Student: What surface does this minibinder cover on its target, a DUF2255 family protein from Microbacteriaceae?

The target is: MSTWNPDDLSALERAREVRVAGRRADGTLRPLVTIWDVVVDGAVYVRSARGAEGGWYRGVLAGTGGALEWDGTPRDVVYASDSSADEAVDAAYFAKYGDTSSSRTMIAPGAVATTLRVDPA

The starting binder is: MSKKLEKKLEKLFKAIDEFFGDEDHGPISVYGYPFMEVGEKYRKGELTAEEAAKKLKKNFKELAEDSKRVYKAFEKYLKKKPELLKLLQ

A model of the two together, with the target as the first chain:
Amino acid sequence: MSTWNPDDLSALERAREVRVAGRRADGTLRPLVTIWDVVVDGAVYVRSARGAEGGWYRGVLAGTGGALEWDGTPRDVVYASDSSADEAVDAAYFAKYGDTSSSRTMIAPGAVATTLRVDPA
Amino acid sequence: MSKKLEKKLEKLFKAIDEFFGDEDHGPISVYGYPFMEVGEKYRKGELTAEEAAKKLKKNFKELAEDSKRVYKAFEKYLKKKPELLKLLQ
Repeated sequence: MSTWNPDDLSALERAREVRVAGRRADGTLRPLVTIWDVVVDGAVYVRSARGAEGGWYRGVLAGTGGALEWDGTPRDVVYASDSSADEAVDAAYFAKYGDTSSSRTMIAPGAVATTLRVDPA
Repeated sequence: MSKKLEKKLEKLFKAIDEFFGDEDHGPISVYGYPFMEVGEKYRKGELTAEEAAKKLKKNFKELAEDSKRVYKAFEKYLKKKPELLKLLQ
């Protein structure tokens, strides 16, 4: 089980936007999609604003991982469903992004159900 | 005046879909979905045209707080369609 080095974790915590992509069956990456991320207790979490209908979300679940980009260079990562920290993840979205229609979407039941932990490959 | 507003809203939702794009091919799902969700509810009859317009105005103002970059890009796109931009201001 991989963990983030401290410098990358700090960068991910500071980054206002990240980009995600699932990997297709032929090994190519899907197009990168800009989303939000939060860091909770040394772990990185993402959610789909469209819930389970989100294209990027379906893409990362269908394959064996994908990419995460926060500094201009996509890095290989694995995505796994993880509901163990939902209340803390909710709080982290509001702490990082404030209370807006986008952050309220991130804590709505549909988005919460798509919570993924992102780990280095 | 509802029918005139309804026609403008339909054009605005088309512009929203064009600007924010498909998640597989578009860059920005987190900023676009609050606008698309209003369109979905409006088409289902869950919102009146006036309610949808109010929500879209609020979403546009909040977009500036979420990302000045995306707000400016969307505003620039809509300047080519000034009647639609006016609905958001």

Tutor: It covers a strand and the neighboring loops and helices, a mixture of aromatic, small polar and charged residues. All structures and binding effects here come from calculation, not experiment.

Student: Calling the best design so far the parent, what does p.Arg69Met do?

Tutor: Binder Arg69, in helix 4, forms a salt bridge with target Glu17. Predicted binding is much weaker, and the variant cannot be placed reliably. Methionine is uncharged, so losing the charge pair probably contributes.

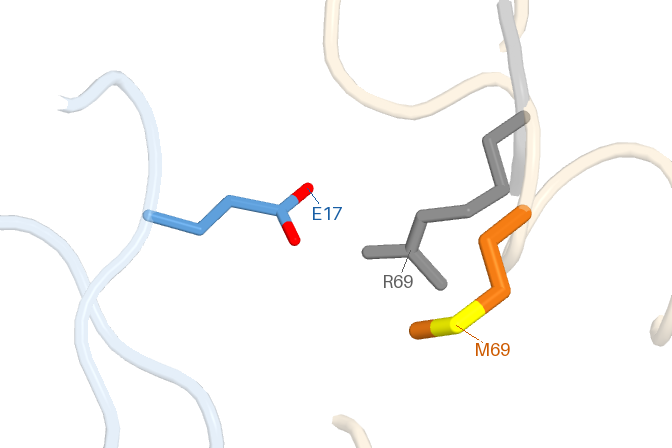
Here p.Arg69Met appears beside target Glu17, with the old side chain gray, the new orange and the target blue. The close-ups each come from a single predicted structure, whose polar contacts are dashed; the description keeps to bonds found in a majority of the models.

Student: What about p.Ser29Glu/p.Asn59Ile?

Tutor: Binder Ser29, in helix 2, grazes target Val33, Thr34, Ile35, Ala49 and Trp56; binder Asn59, in helix 3, hydrogen-bonds to target Ser101. This variant is expected to be a stronger binder and becomes the parent. Glu29 hydrogen-bonds to target Trp56 and the Ala49 backbone and lies against Arg50, while the binder backbone at 29 and 30 pairs with target Thr34. Ile59 only brushes target Ser101, and salt bridges to target Arg50 and Arg104 disappear elsewhere. Glutamate's reach may outweigh those losses, but neither change is isolated.

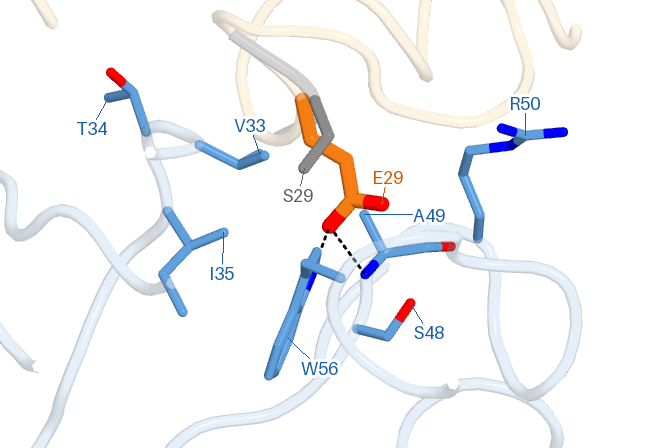
The change p.Ser29Glu is shown among target Thr34, Ala49, Arg50 and Trp56.

Student: And p.Ile28Ser?

Tutor: Ile28, in a binder loop, rests on target Thr34. The variant is far less likely to bind, by the model, and has no dependable placement. Small, polar serine probably cannot replace that nonpolar contact with the strand.

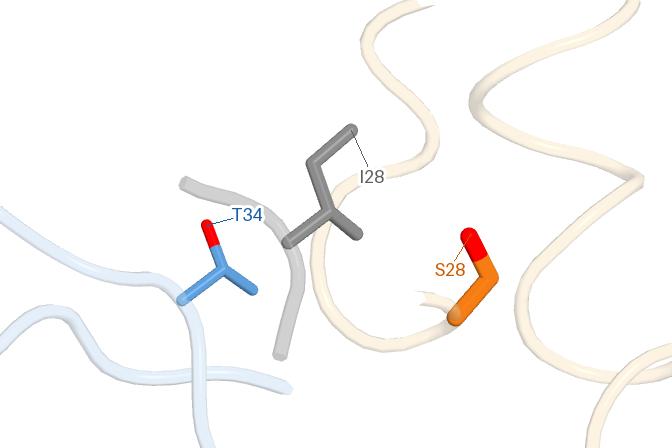
Overlaid on the parent's pose, p.Ile28Ser appears beside target Thr34.

Student: How does p.Tyr33Thr/p.Asp66Leu fare?

Tutor: Binder Tyr33, in helix 2, lies against target Ala49, Arg50 and Thr105; binder Asp66, in helix 3, skims the patch around target Trp36 and Thr100. The pair is predicted to boost binding and is carried forward. Thr33 retains target Ala49 and Thr105, and Leu66 settles against target Trp36 and Thr100. Binder Glu29 gains a hydrogen bond to target Ser48, though backbone pairing with target Thr34 is lost. Leucine plausibly suits the aromatic surface better than a carboxylate, but the credit cannot be divided.

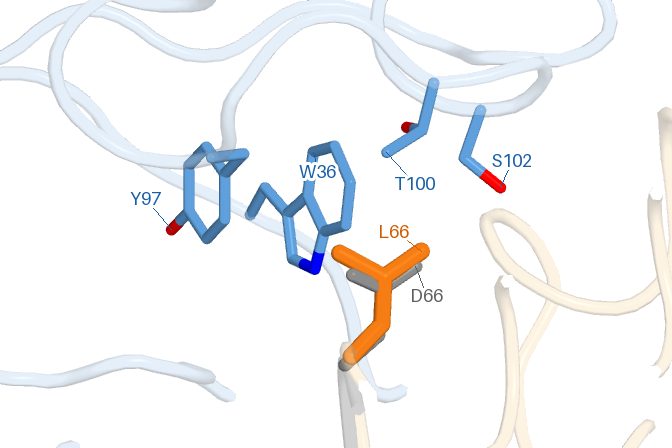
Target Trp36, Tyr97, Thr100 and Ser102 accompany p.Asp66Leu.

Student: What happens with p.Asp24Val?

Tutor: Asp24, in a binder loop, has only glancing contact with target Pro31, Val33 and Trp56. The change is strongly disfavored by the calculation, and no trustworthy complex emerges. Such faint contacts don't explain this; perhaps aspartate supports the loop's shape.

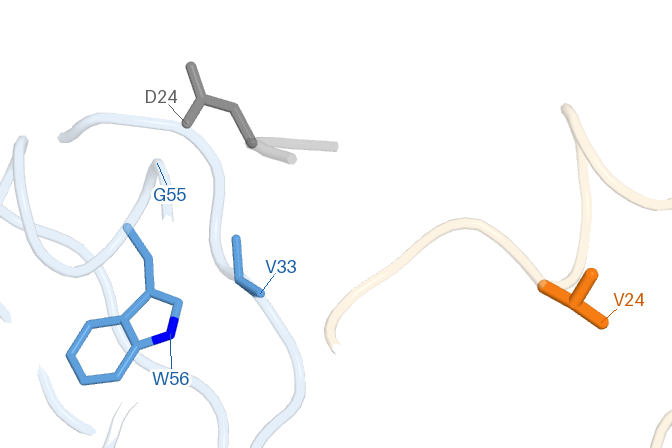
Laid onto the parent's pose, p.Asp24Val appears near target Val33, Gly55 and Trp56.

Student: And p.Tyr31Phe?

Tutor: Binder Tyr31, in helix 2, both leans on and hydrogen-bonds to target Glu17 and Trp36. Predicted binding is weaker. Phenylalanine still touches both but makes neither hydrogen bond, suggesting that the hydroxyl adds something the ring alone cannot supply.

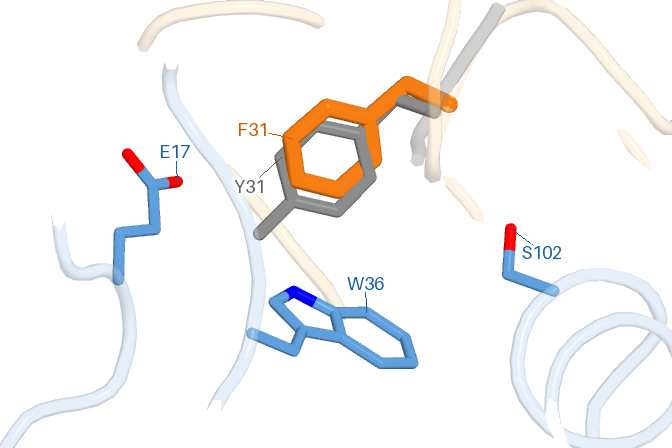
The change p.Tyr31Phe is drawn with target Glu17, Trp36 and Ser102.

Student: What of p.Glu29Leu/p.Leu66Val?

Tutor: Binder Glu29 hydrogen-bonds to target Ser48, Trp56 and the Arg50 backbone; binder Leu66 contacts target Trp36 and Thr100. This variant is expected to be a weaker binder. Leu29 keeps only its contact with target Arg50, and Val66 only target Trp36. Leucine's side chain cannot accept hydrogen bonds, and valine has a shorter reach, so either change could be responsible.

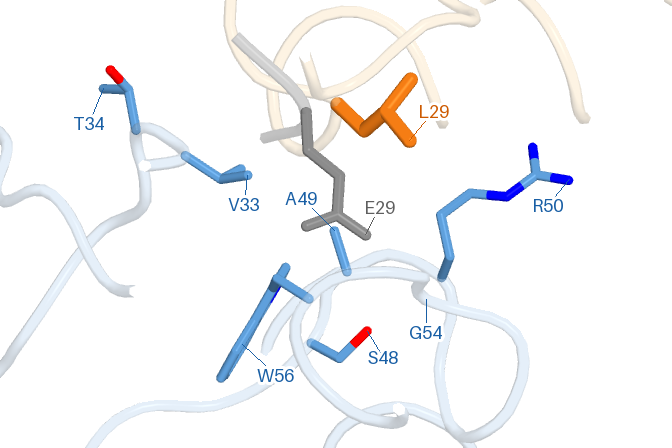
Target Ser48, Ala49, Arg50 and Trp56 are drawn around p.Glu29Leu.

Student: How about p.Thr33His/p.Arg69Tyr?

Tutor: Binder Thr33 touches target Ala49 and Thr105, while binder Arg69 pairs with target Glu17. Together the changes are predicted to diminish binding. His33 meets target Arg50 and Thr105, and Tyr69 finds no lasting partner. The missing salt bridge is a likely cause, as with methionine, though histidine may contribute.

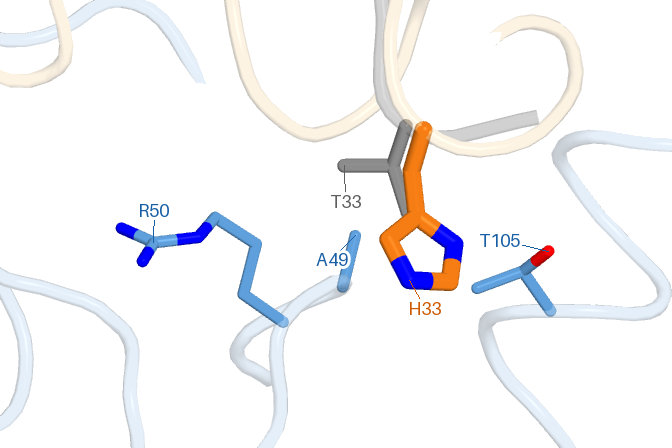
The change p.Thr33His is shown with target Ala49, Arg50 and Thr105.

Student: What does p.Asp24Glu/p.Glu62Tyr do?

Tutor: Binder Asp24 only grazes the target, whereas binder Glu62, in helix 3, rests on target Thr100 and hydrogen-bonds to the Ser101 side chain and backbone. Predicted binding is far weaker, with no reliable bound arrangement. Bulky tyrosine may not reproduce the carboxylate's bonds, or the longer residue at 24 may disturb the loop.

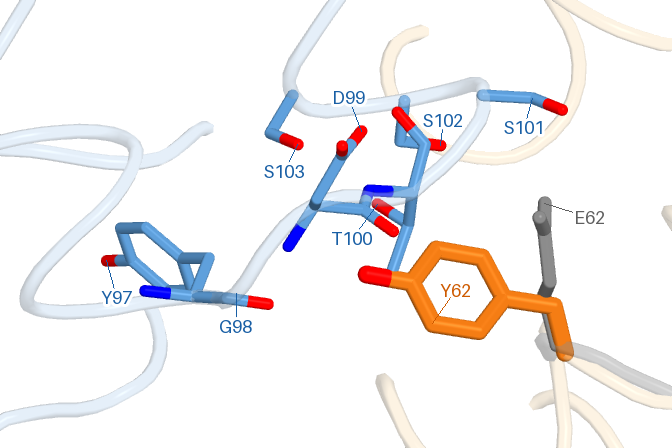
Superimposed on the parent's pose, p.Glu62Tyr appears beside target Tyr97 through Ser103.

Student: And p.Glu23Trp/p.Val30Ile?

Tutor: In this parent, binder loop residue Glu23 forms a salt bridge with target Arg50. Binder Val30, in helix 2, nestles against target Trp36, Ala49 and Met106. The variant is less likely to bind, by the model. Trp23 has no stable contact; Ile30 trades target Ala49 for Ile35, and binder Glu29 loses its hydrogen bond to target Ser48. Both the lost charge and crowding at 30 are plausible causes.

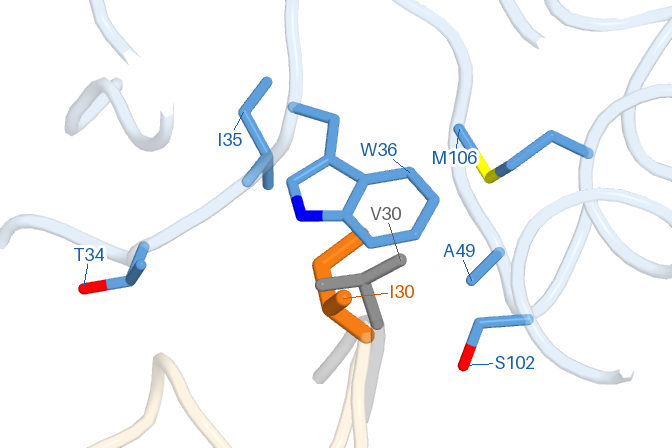
Target Ile35, Trp36, Ala49 and Met106 frame p.Val30Ile.

Student: What about p.Arg69Leu?

Tutor: Binder Arg69 still pairs with target Glu17. Leucine is disfavored by the calculation and makes no persistent target contact. Every uncharged replacement here has come with weaker predicted binding, which points to the value of a positive charge.

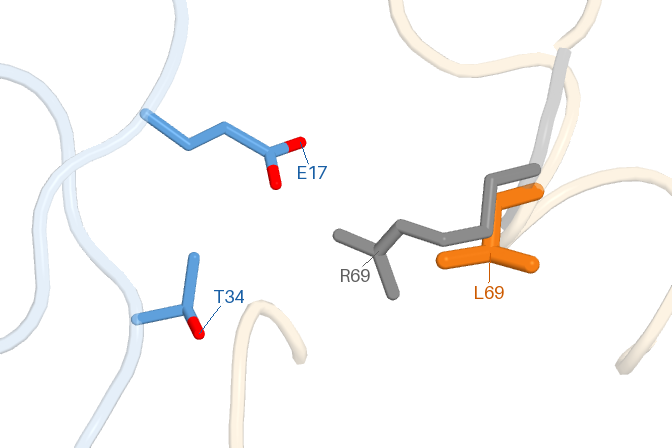
The change p.Arg69Leu appears with target Glu17 and Thr34.

Student: And p.Ile59Val/p.Val70Ala?

Tutor: Binder Ile59 brushes target Ser101, and binder Val70, in helix 4, brushes target Glu17. The pair is predicted to diminish binding. Val59 keeps its faint contact, while Ala70 has none that lasts. These differences explain little; smaller side chains might support the binder's helices less well.

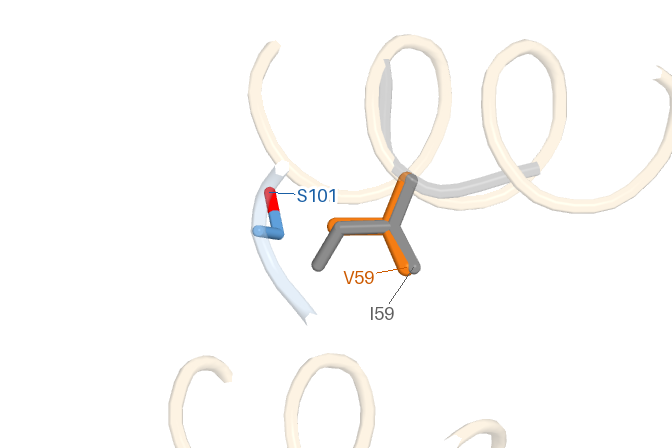
Target Ser101 is shown beside p.Ile59Val.

Student: How does p.Asp17Glu fare?

Tutor: Binder Asp17, in helix 1, has no regular contact with the target. Predicted binding is stronger, and this becomes the parent. The new glutamate has no target partner either, but binder Pro27 now rests on target Val33, and the backbones of binder Pro27 and Glu29 pair with target Thr34 again. Binder Val30 loses target Met106. The effect is presumably indirect, and its mechanism is unclear.

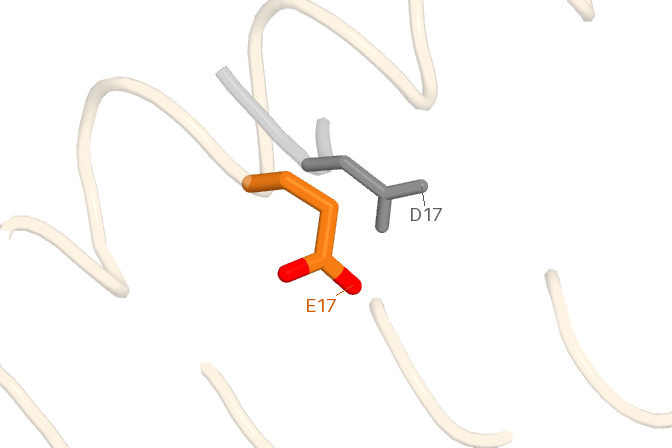
The change p.Asp17Glu is shown with no target residue close enough to draw.

Student: What happens with p.Asp24Tyr/p.Met36Phe?

Tutor: Binder Asp24 skims target Pro31; binder Met36, in helix 2, has no consistent target partner. This variant is expected to be a weaker binder. Neither new ring engages the target, and binder Glu29 and Val30 lose their backbone bonds to target Thr34, suggesting that this segment shifts.

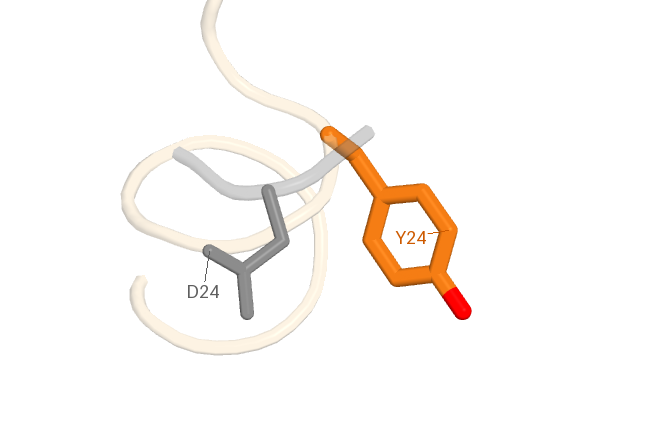
With the parent laid onto the new pose, p.Asp24Tyr has no target residue near enough to draw.

Student: And p.Met36Phe alone?

Tutor: The binder's methionine makes no lasting target contact, and replacing it is again disfavored by the calculation. Phe36 stays off the target, yet the same backbone bonds vanish, as does binder Val30's contact with target Ile35. The ring may alter packing within the binder, so the previous result need not come from Tyr24.

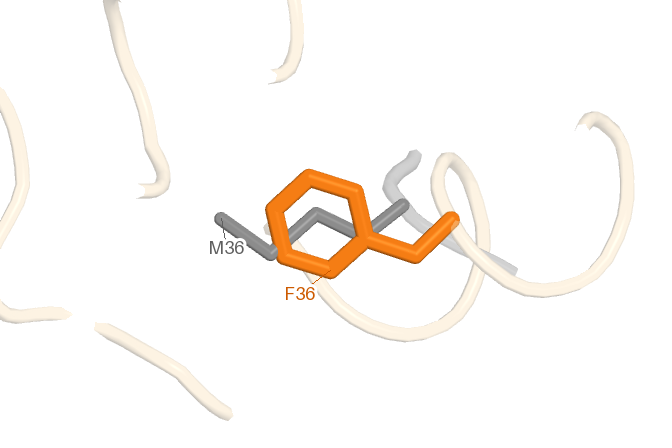
The change p.Met36Phe appears without any nearby target residue.

Student: What of p.Ile59Tyr?

Tutor: Binder Ile59 only just reaches target Ser101. Predicted binding is about the same, so the parent stays. Tyr59 sits more fully against that serine, and binder Glu40 gains a salt bridge to target Arg50, but binder Glu37 loses a hydrogen bond to target Thr105. The gains and losses may cancel.

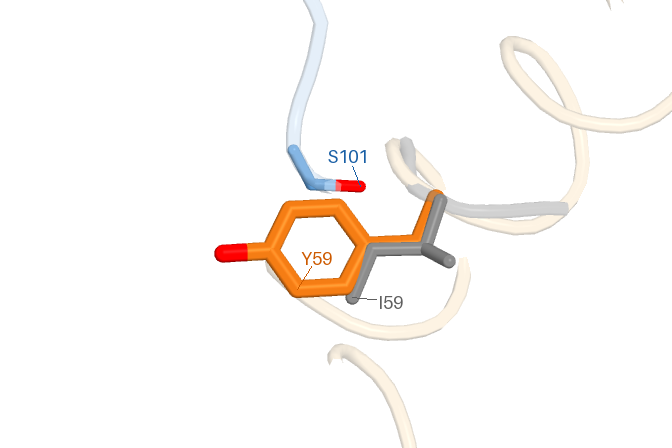
The change p.Ile59Tyr is drawn beside target Ser101.

Student: How about p.Ile28Gln/p.Glu62Asp?

Tutor: Binder Ile28 leans on target Thr34, and binder Glu62 hydrogen-bonds to target Ser101. The variant is much less likely to bind, by the model. Gln28 loses its contact, and binder Pro27 and Glu29 no longer pair with the strand. Asp62 touches target Thr100 but seems too short to bond with Ser101. Both sites probably contribute.

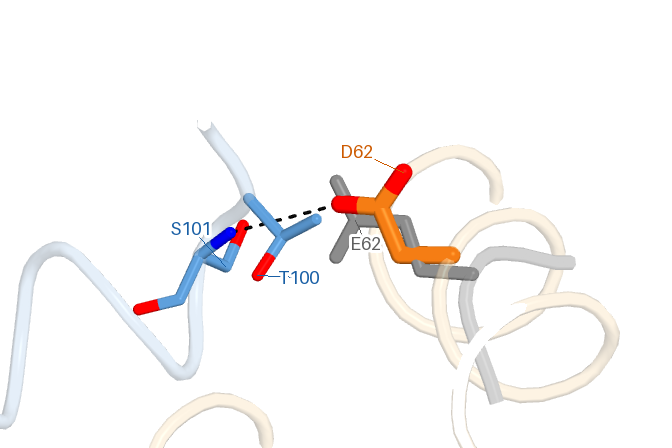
Target Thr100 and Ser101 accompany p.Glu62Asp.

Student: And p.Val30Tyr/p.Pro34Thr?

Tutor: Binder Val30 fits against target Thr34, Ile35 and Trp36; binder Pro34, also in helix 2, rests on target Ser101 and Ser102. These changes are predicted to diminish binding sharply, and no convincing placement emerges. Tyrosine may be too large for valine's space, though losing proline could also matter.

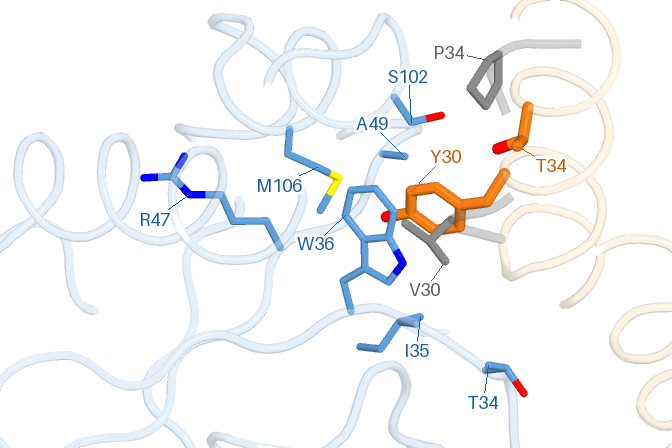
The changes p.Val30Tyr/p.Pro34Thr appear among target Thr34, Ile35, Trp36, Ser102 and Met106.

Student: What does p.Glu29Pro/p.Pro34Arg do?

Tutor: Binder Glu29 hydrogen-bonds to target Thr34, Ser48, Ala49 and Trp56, while binder Pro34 meets target Ser101 and Ser102. The pair is heavily disfavored by the calculation, leaving the bound arrangement uncertain. Proline at 29 lacks both the carboxylate and a backbone amide hydrogen, and arginine may crowd the serines; their effects cannot be separated.

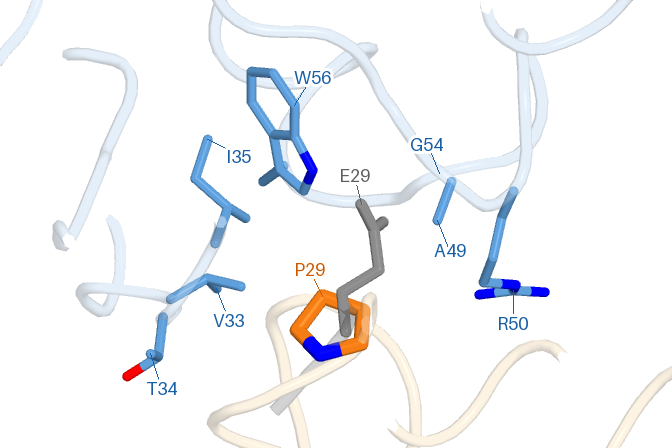
The change p.Glu29Pro is shown with target Thr34, Ala49, Arg50 and Trp56.

Student: Which design comes out best overall?

Tutor: The one carrying p.Asp17Glu/p.Ser29Glu/p.Tyr33Thr/p.Asn59Ile/p.Asp66Leu. Its predicted binding is much stronger than the starting design's, and its interface is modelled with confidence.

Its sequence is: MSKKLEKKLEKLFKAIEEFFGDEDHGPIEVYGTPFMEVGEKYRKGELTAEEAAKKLKKIFKELAELSKRVYKAFEKYLKKKPELLKLLQ

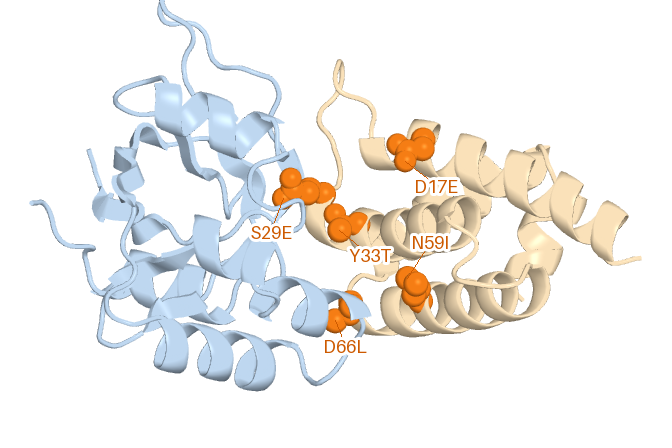
The whole final complex shows the target in pale blue, the binder in pale orange and the changed side chains as orange spheres.

Student: So what does this target want from a binder?

Tutor: The predictions favor a binder segment, residues 27 to 31, that pairs its backbone with target Thr34. It carries nonpolar isoleucine at 28, glutamate at 29 reaching target Ser48 and Trp56, compact valine at 30, and tyrosine at 31 bonding to target Glu17 and Trp36. Around it, they favor glutamate at 62 for target Ser101, leucine at 66 against target Trp36, Tyr97 and Thr100, and positive arginine at 69 opposite target Glu17. The preferences at 29, 30, 62 and 66 rest on paired changes and are less certain.

Binder position 59 tolerates either isoleucine or tyrosine. The predictions argue against removing the polar partners at 29, 31, 62 and 69, or adding bulk at 30. They also discourage valine at 24 and phenylalanine at 36, positions that make little or no target contact but may hold the binding segment in shape.